# Side-chain replacements in an antibody against HmoA

The target is the heme-degrading monooxygenase HmoA from Pseudonocardiaceae: MDQNAGQDDGVTFINIFEIAREDVETFKVGWQQLAAIMAAAAGFRGAQLHEAVNDEARFQLVNIARWDSEQAWRDASTNPAMREAATRFGSDPSAPRPAQFPGLYRPTVAFTPES

The starting antibody Fv, with each chain numbered sequentially and prefixed H: or L: (target residues have no prefix), is: VH: QVQLVQSGAEVKKPGASVKVSCKASGYSFWLYYIHWVRQAPGQGLEWVGWIDPYMGKTFYAQKFRGRVTMTRDTSISTAYMELSRLRSDDTAVYYCARFDFWFGFENFDYWGRGTLVTVSS VL: QAVLTQPPSVSGAPGQRVTISCTGSSSKIGGGYNVHWYQQLPGTAPKLLIFGNYQRPSGVPDRFSGSKSGTSASLAITGLQAEDEADYYCQSSDASSWAAVFGGGTQLTVL

In silico complex, binder last:
């Protein structure tokens, strides 16, 4: 499907975290370290970790990232350097390990403000 | 919620083949590897291999190389394991399990209920 | 060939503490990689109990805990209950191939 490749090229990666409020700040530190490795990967377009505005939300953190393609995202995610860095992160006994719900999406319907 | 639903029990004769299915739901099937693990009666867990559902890449334990084939059908979120030239010591429960490699944990967070394969003469 | 070694059985009385060890026969697997623990109740599939050496998934009681020192990992169960009677497996994965290695399993008996 190459018709609108130049217009809607790329994919959105969304990972949703179920994490206790008191663990959010510690998790953000670890996330930044891994994100720095992802940011050097071919095809990375940007990522932003979103924090819930209060403690009522079930999912206290949501990552939204943009990539050139599904393949670029897959290559970065399974890269040996990323796996070794993630192993170092996973070896930290103080690091929280929230349940996570990753997904990869394409933009579809958009709605913009009226003037 | 994540579920891995496996096909039913099979009884086979030595020399036959068996194909076990594992249907995934509740998550994006191609985002996680599926591993296959078996357990002979009264024995421990034995790793068979994995499949990456995205590209269909596979990796098998040496013991099973040449006899096992893992495939998937992404349109129905289903992984398959086929074991050929069956022997009586292939009698086991065969599990599929979702491999969580995110943030470097490399563990099995969800398992199918298992498929008993009995090989009897 | 990477091997994870567990005692074949352990036992304890209700309310007591037991530990189950998991030692790598290869220092690379048992010493350098995360260790995970699974509980297998009779007639059921394994269930993730501890991951990343220390972490409990949601729903696992805090009387289950993991630890790691050098090439050994341990699962501790405090306040032992009858329903803890199960087989317990440790597992690690090769970082380059993701080939998994399971320990031989430990049968826990609650007296």
């Amino acid at each position: 499907m190459d018709q609108n490749a130049g217009q809607d090229d790329g994919v959105t990666f969304i990972n949703i975290f179920e994490i206790a409020r008191e663990d959010v700040e510690t998790f953000k530190v670890g996330w930044q370290q891994l994100a720095a490795i992802m940011a050097a990967a071919a095809g990375f377009r940007g990522a932003q970790l979103h924090e819930a505005v209060n403690d009522e939300a079930r999912f206290q953190l949501v990552n939204i990232a943009r990539w050139d393609s599904e393949q670029a995202w897959r290559d970065a995610s399974t890269n040996p350097a990323m796996r070794e860095a993630a192993t170092r992160f996973g070896s930290d006994p103080s690091a929280p390990r929230p349940a996570q719900f990753p997904g990869l999406y394409r933009p579809t319907v958009a709605f913009t403000p009226e003037s | 919620q994540v579920q891995l639903v496996q096909s039913g029990a099979e009884v086979k004769k030595p020399g036959a083949s068996v194909k076990v299915s594992c249907k995934a739901s509740g998550y994006s099937f191609w985002l996680y590897y599926i591993h296959w693990v078996r357990q002979a009666p009264g024995q421990g867990l034995e790793w068979v291999g994995w499949i990456d559902p995205y590209m269909g890449k596979t990796f098998y334990a040496q013991k099973f190389r040449g006899r096992v084939t893992m495939t998937r059908d992404t349109s129905i979120s289903t992984a398959y394991m086929e074991l050929s030239r069956l022997r009586s010591d292939d009698t086991a429960v065969y599990y599929c399990a979702r491999f969580d490699f995110w943030f470097g944990f490399e563990n099995f967070d969800y398992w199918g209920r298992g498929t008993l394969v009995t090989v009897s003469s | 060939q990477a091997v994870l070694t567990q005692p074949p059985s352990v036992s304890g009385a209700p309310g007591q503490r037991v530990t189950i060890s998991c030692t790598g026969s290869s220092s690379k697997i048992g010493g350098g990689y995360n260790v995970h623990w699974y509980q297998q109740l009779p007639g059921t599939a394994p269930k993730l109990l501890i991951f990343g050496n220390y972490q409990r998934p949601s729903g696992v009681p805090d009387r289950f805990s993991g630890s790691k020192s050098g090439t050994s990992a341990s699962l501790a169960i405090t306040g032992l209950q009858a329903e803890d009677e199960a087989d317990y497996y440790c597992q690690s994965s090769d970082a380059s191939s993701w080939a998994a290695v399971f320990g031989g399993g430990t049968q826990l008996t609650v007296l």

All structures and binding changes here are computed predictions, not laboratory measurements.

## L:N34L

Would we regret ordering L:N34L? Probably; predicted binding gets worse. In the starting design, our first reference, L:Asn34 of CDR-L1 only grazes the target's Thr87, Gly90 and Ser91. Leucine is similar in size but nonpolar. The variant has no reliable modelled pose, so contacts cannot explain the loss. Asparagine stays.

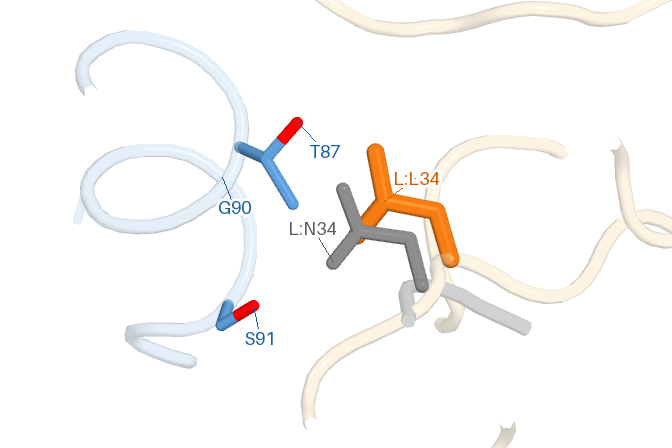
L:N34L beside Thr87, Gly90 and Ser91, with the old side chain gray, the new one orange and target residues blue. These views use one predicted model apiece and draw its polar contacts as dashes; the description keeps to bonds found in a majority of the models.

## H:F105S

Would H:F105S be worth keeping? Yes, predicted binding improves. H:Phe105 in CDR-H3 rests against Arg97, whereas serine makes no steady contact here. Elsewhere, L:Asn34 settles against Ser91, and L:Ala95 loses a backbone hydrogen bond to Arg83. Removing the ring may let the neighboring loops sit more comfortably. This variant becomes the reference.

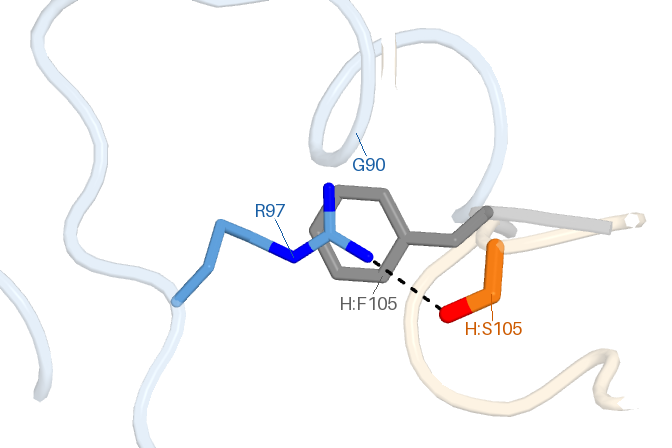
H:F105S with the target's Gly90 and Arg97.

## L:N34Y

A quick check on L:N34Y: gain, loss or wash? A large predicted loss. L:Asn34 now lies against Ser91, and with tyrosine the antibody cannot be placed with confidence. A phenol ring may be too large this close to the target helix. The reference stands.

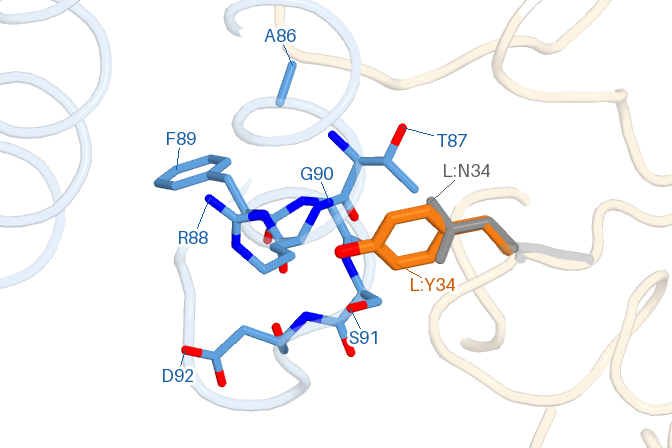
L:N34Y laid onto the reference pose, with target residues Ala86 to Asp92.

## H:F101E

Is H:F101E an order we would regret? Probably; modelled binding weakens. H:Phe101 in CDR-H3 only brushes Arg74. Glutamate forms a salt bridge with that arginine, but H:Tyr54 loses its hydrogen bond to the Gln71 backbone. H:Asp52 pairs with Arg74 from the start, so another acid may not repay the cost of shedding its water. We keep phenylalanine.

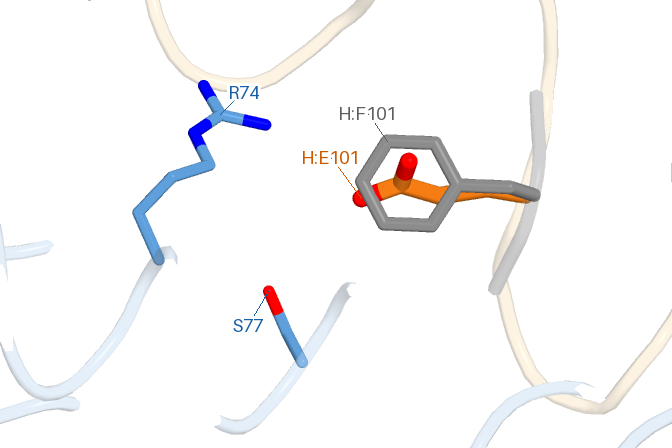
H:F101E with the target's Arg74 and Ser77.

## H:Y32F

If we adopt H:Y32F, does it earn its place? No, predicted binding declines. H:Tyr32 in CDR-H1 makes only glancing contact with Arg74 and Pro102, while phenylalanine presses against Pro102. That closer packing does not explain a loss, though the missing hydroxyl may matter to the loop or its solvation. Tyrosine remains.

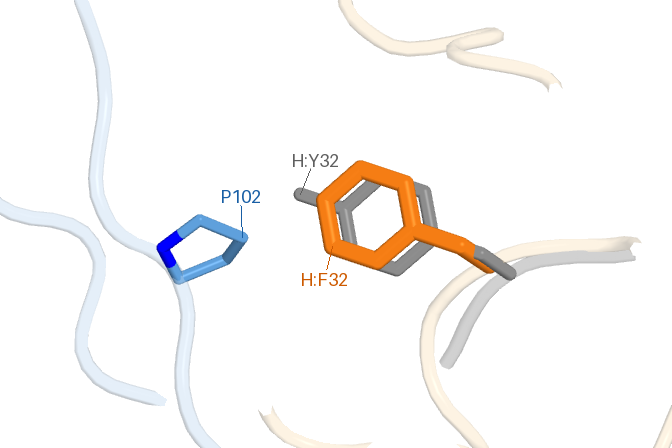
H:Y32F with the target's Pro102.

## L:N34F

Is L:N34F a gain, a loss or a wash? A loss, and a large one in the prediction. L:Asn34 sits against Ser91, while the phenylalanine variant finds no convincing pose. Leucine costs less than either ring, which suggests that both compactness and the polar amide matter. We stay with asparagine.

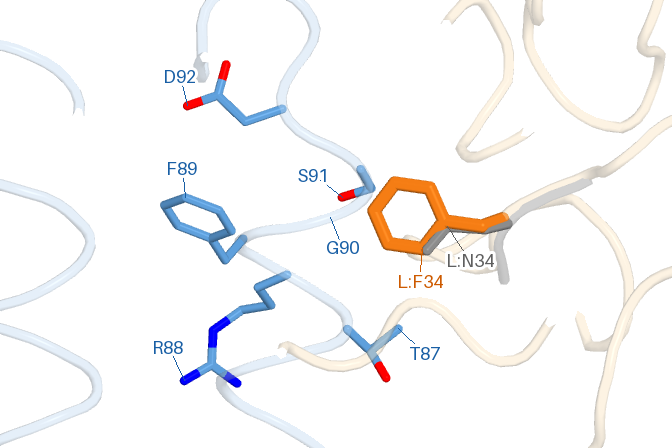
L:N34F laid onto the reference pose, with target residues Thr87 to Asp92.

## L:A95P

Would we be sorry to order L:A95P? No, it improves predicted binding. L:Ala95 in CDR-L3 scarcely reaches Arg83 and Thr87, but proline nestles against Thr87, and H:Leu31 picks up contact with Pro102. Proline adds nonpolar surface and restricts the backbone, either of which could help. This is our new reference.

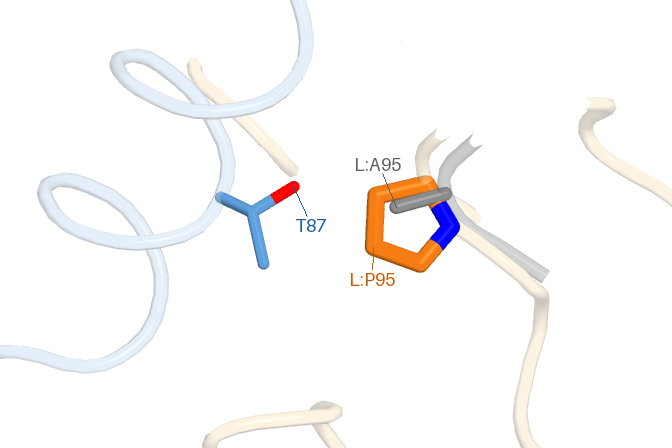
L:A95P with the target's Thr87.

## H:G104F

Does H:G104F deserve keeping? No, computed binding falls sharply. H:Gly104 in CDR-H3 skims Ala86, Thr87, Gly90 and Arg97, and phenylalanine leaves no dependable pose. Glycine fits tight spaces and allows unusual backbone turns, and the loop may need either property. Glycine stays.

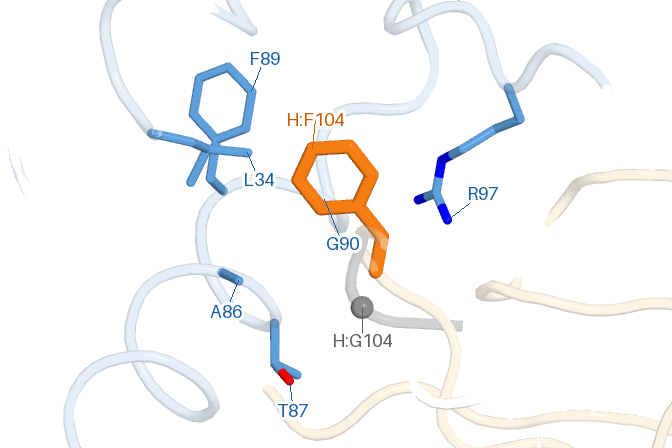
H:G104F with the target's Leu34, Ala86, Thr87, Phe89, Gly90 and Arg97.

## H:G104Y

What about H:G104Y: gain, loss or wash? A large predicted loss. Where glycine makes only light contact, tyrosine lies against Phe89, Gly90, Pro96 and Arg97 and hydrogen-bonds to the Pro96 backbone.

Now look at the neighbors. H:Trp102 gains contact with Ser77 and trades its packing against Gln100 for a backbone hydrogen bond. H:Phe103 loses Phe89, and H:Ser105 loses the hydrogen bond it makes to Arg97 in the reference. The ring seems to win its contacts by displacing the loop, so we retain glycine.

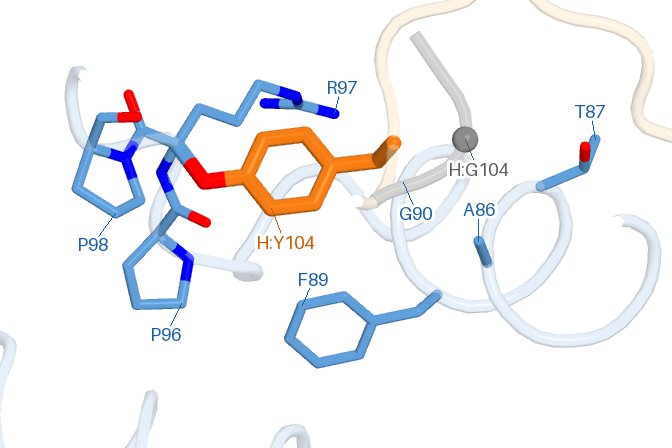
H:G104Y with target residues including Phe89, Gly90, Pro96 and Arg97.

## H:S105W

Would ordering H:S105W be cause for regret? Probably; binding is expected to worsen. Serine's hydrogen bond to Arg97 gives way to tryptophan packing against the same residue. Both phenylalanine and tryptophan trail serine here, so a small polar group seems to suit this spot better than a ring. The reference is unchanged.

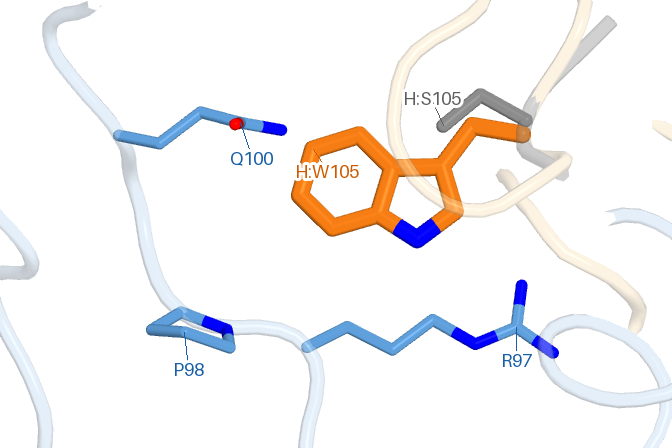
H:S105W with the target's Arg97, Pro98 and Gln100.

## H:W102T

If we make H:W102T, should we keep it? No, predicted binding drops steeply. H:Trp102 in CDR-H3 fits against Phe13, Trp73, Gln100 and Pro102, while the threonine variant's placement is uncertain. A short polar side chain probably cannot cover this largely hydrophobic patch. Tryptophan stays in the reference.

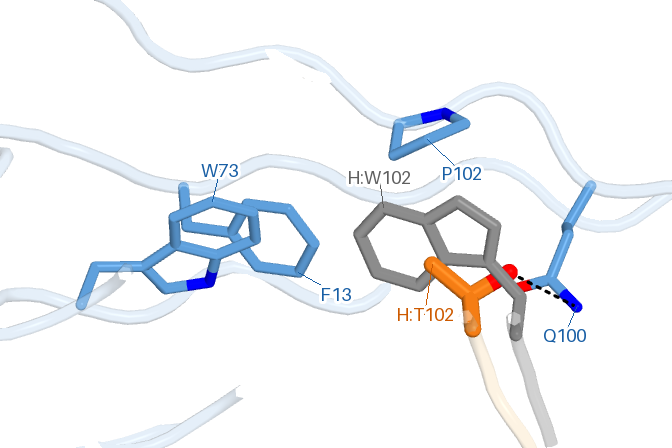
H:W102T with the target's Phe13, Trp73, Gln100 and Pro102.

## H:Y54L

Gain, loss or wash for H:Y54L? A predicted gain. H:Tyr54 in CDR-H2 lies along Glu70, Gln71 and Arg74 and hydrogen-bonds to the Gln71 backbone. Leucine keeps Glu70 and Arg74, gives up Gln71 and reaches Trp73. H:Asp52 also closes on Arg74, and H:Met55 on Gln71 and Arg74. The smaller side chain apparently lets the loop fit this helix better, outweighing the lost bond. We carry it forward.

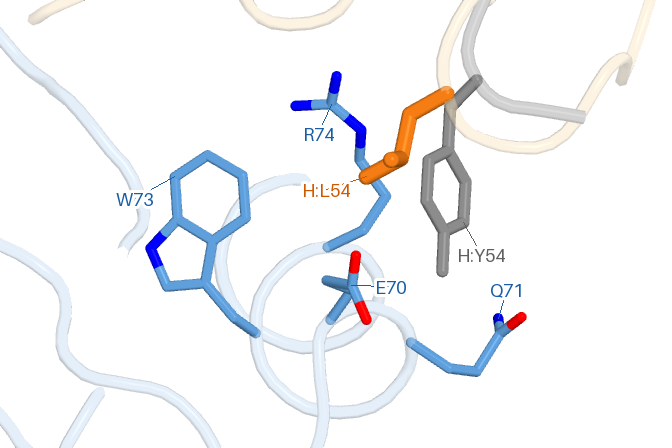
H:Y54L with the target's Glu70, Gln71, Trp73 and Arg74.

## H:L31P and H:W102F

Would we regret ordering H:L31P and H:W102F together? No, modelled binding improves. In CDR-H1, H:Leu31 contacts Trp73 and Pro102; proline keeps Trp73, drops Pro102 and adds a backbone hydrogen bond to Arg74. H:Phe102 retains tryptophan's partners, Phe13, Trp73, Gln100 and Pro102, so a smaller ring appears sufficient. Nearby, H:Tyr33 now meets Arg74, and H:Leu54 meets the target's Leu104. Neither replacement is tested alone, so the credit belongs to the pair, and both enter the reference.

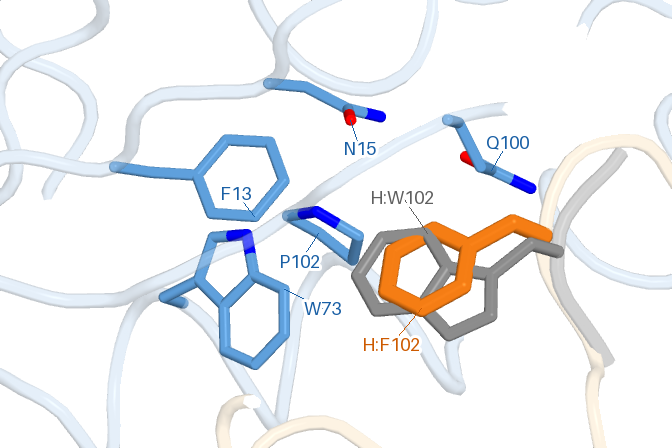
H:W102F with the target's Phe13, Asn15, Trp73, Gln100 and Pro102.

## H:L54Y

Is H:L54Y worth adopting in this setting? No, predicted binding is far worse. Leucine contacts Glu70, Trp73, Arg74 and Leu104, whereas tyrosine holds only Glu70. H:Trp30 gains Trp73, but H:Pro31 loses it, and L:Pro95 loses a backbone hydrogen bond to Arg83. As in the earlier step at this position, leucine seems the better shape, and it stays.

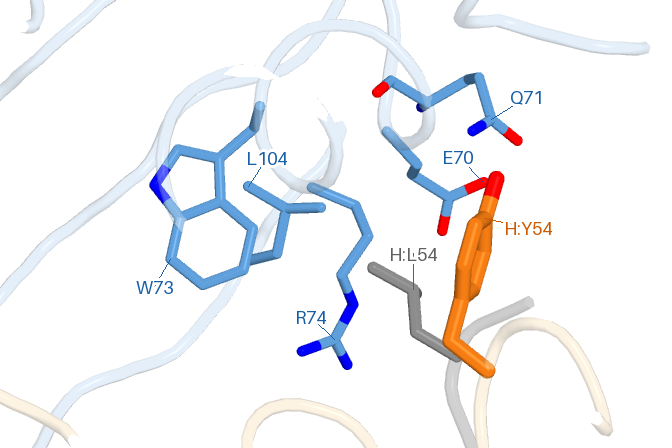
H:L54Y with the target's Glu70, Gln71, Trp73, Arg74 and Leu104.

## L:G52D

A quick check on L:G52D: gain, loss or wash? A large computed loss. L:Gly52 in CDR-L2 just reaches Gly90. Aspartate presses against Gly90 and forms a salt bridge with Arg97, but the hydrogen bonds from H:Glu106 to Thr87 and from L:Asn34 to the Thr87 backbone disappear. The added bulk and charge may shift the antibody against this helix. We keep glycine.

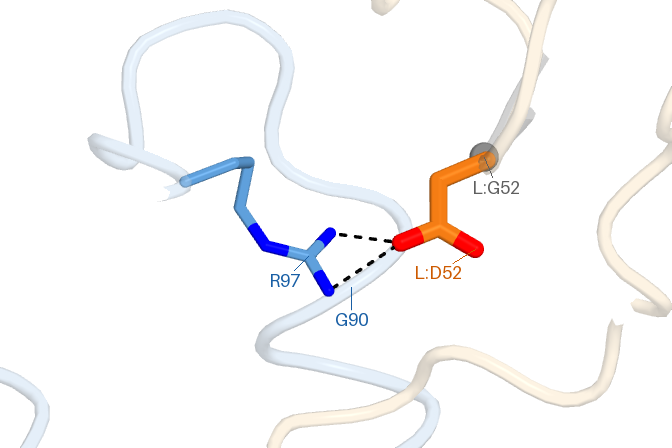
L:G52D with the target's Gly90 and Arg97.

## What does HmoA want from a binder?

The best design of the series carries H:L31P, H:Y54L, H:W102F, H:F105S and L:A95P. It has a confidently modelled interface and is predicted to bind far better than the start.

Its sequence is: VH: QVQLVQSGAEVKKPGASVKVSCKASGYSFWPYYIHWVRQAPGQGLEWVGWIDPLMGKTFYAQKFRGRVTMTRDTSISTAYMELSRLRSDDTAVYYCARFDFFFGSENFDYWGRGTLVTVSS VL: QAVLTQPPSVSGAPGQRVTISCTGSSSKIGGGYNVHWYQQLPGTAPKLLIFGNYQRPSGVPDRFSGSKSGTSASLAITGLQAEDEADYYCQSSDPSSWAAVFGGGTQLTVL

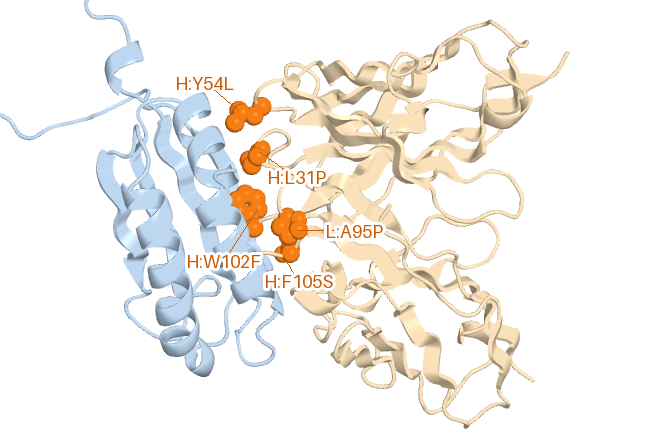
The final complex, with the target pale blue, the binder pale orange and side chains that differ from the start as orange spheres.

The predictions favor an aromatic core in CDR-H3, with H:Phe102 against Phe13, Trp73 and Pro102, and H:Phe103, never varied here, among Phe17, Phe27, Trp31, Leu34 and Phe89. Beside that core they favor small residues: H:Gly104, and H:Ser105 hydrogen-bonding to Arg97.

Around Trp73 and Arg74, they favor aliphatic H:Leu54, the hydroxyl-bearing H:Tyr32, and H:Pro31 when paired with H:Phe102. H:Trp30 and the H:Asp52 salt bridge also hold this helix. From Arg83 to Ser91, they favor compact L:Pro95, polar L:Asn34 and L:Gly52, with the hydrogen bonds to Thr87 intact.

They disfavor rings at H:104, H:105 and L:34, leucine at L:34, threonine at H:102, and acids at H:101 or L:52. A new salt bridge or extra packing can accompany weaker predicted binding, so judge each replacement by what its neighbors lose as well as by what it gains.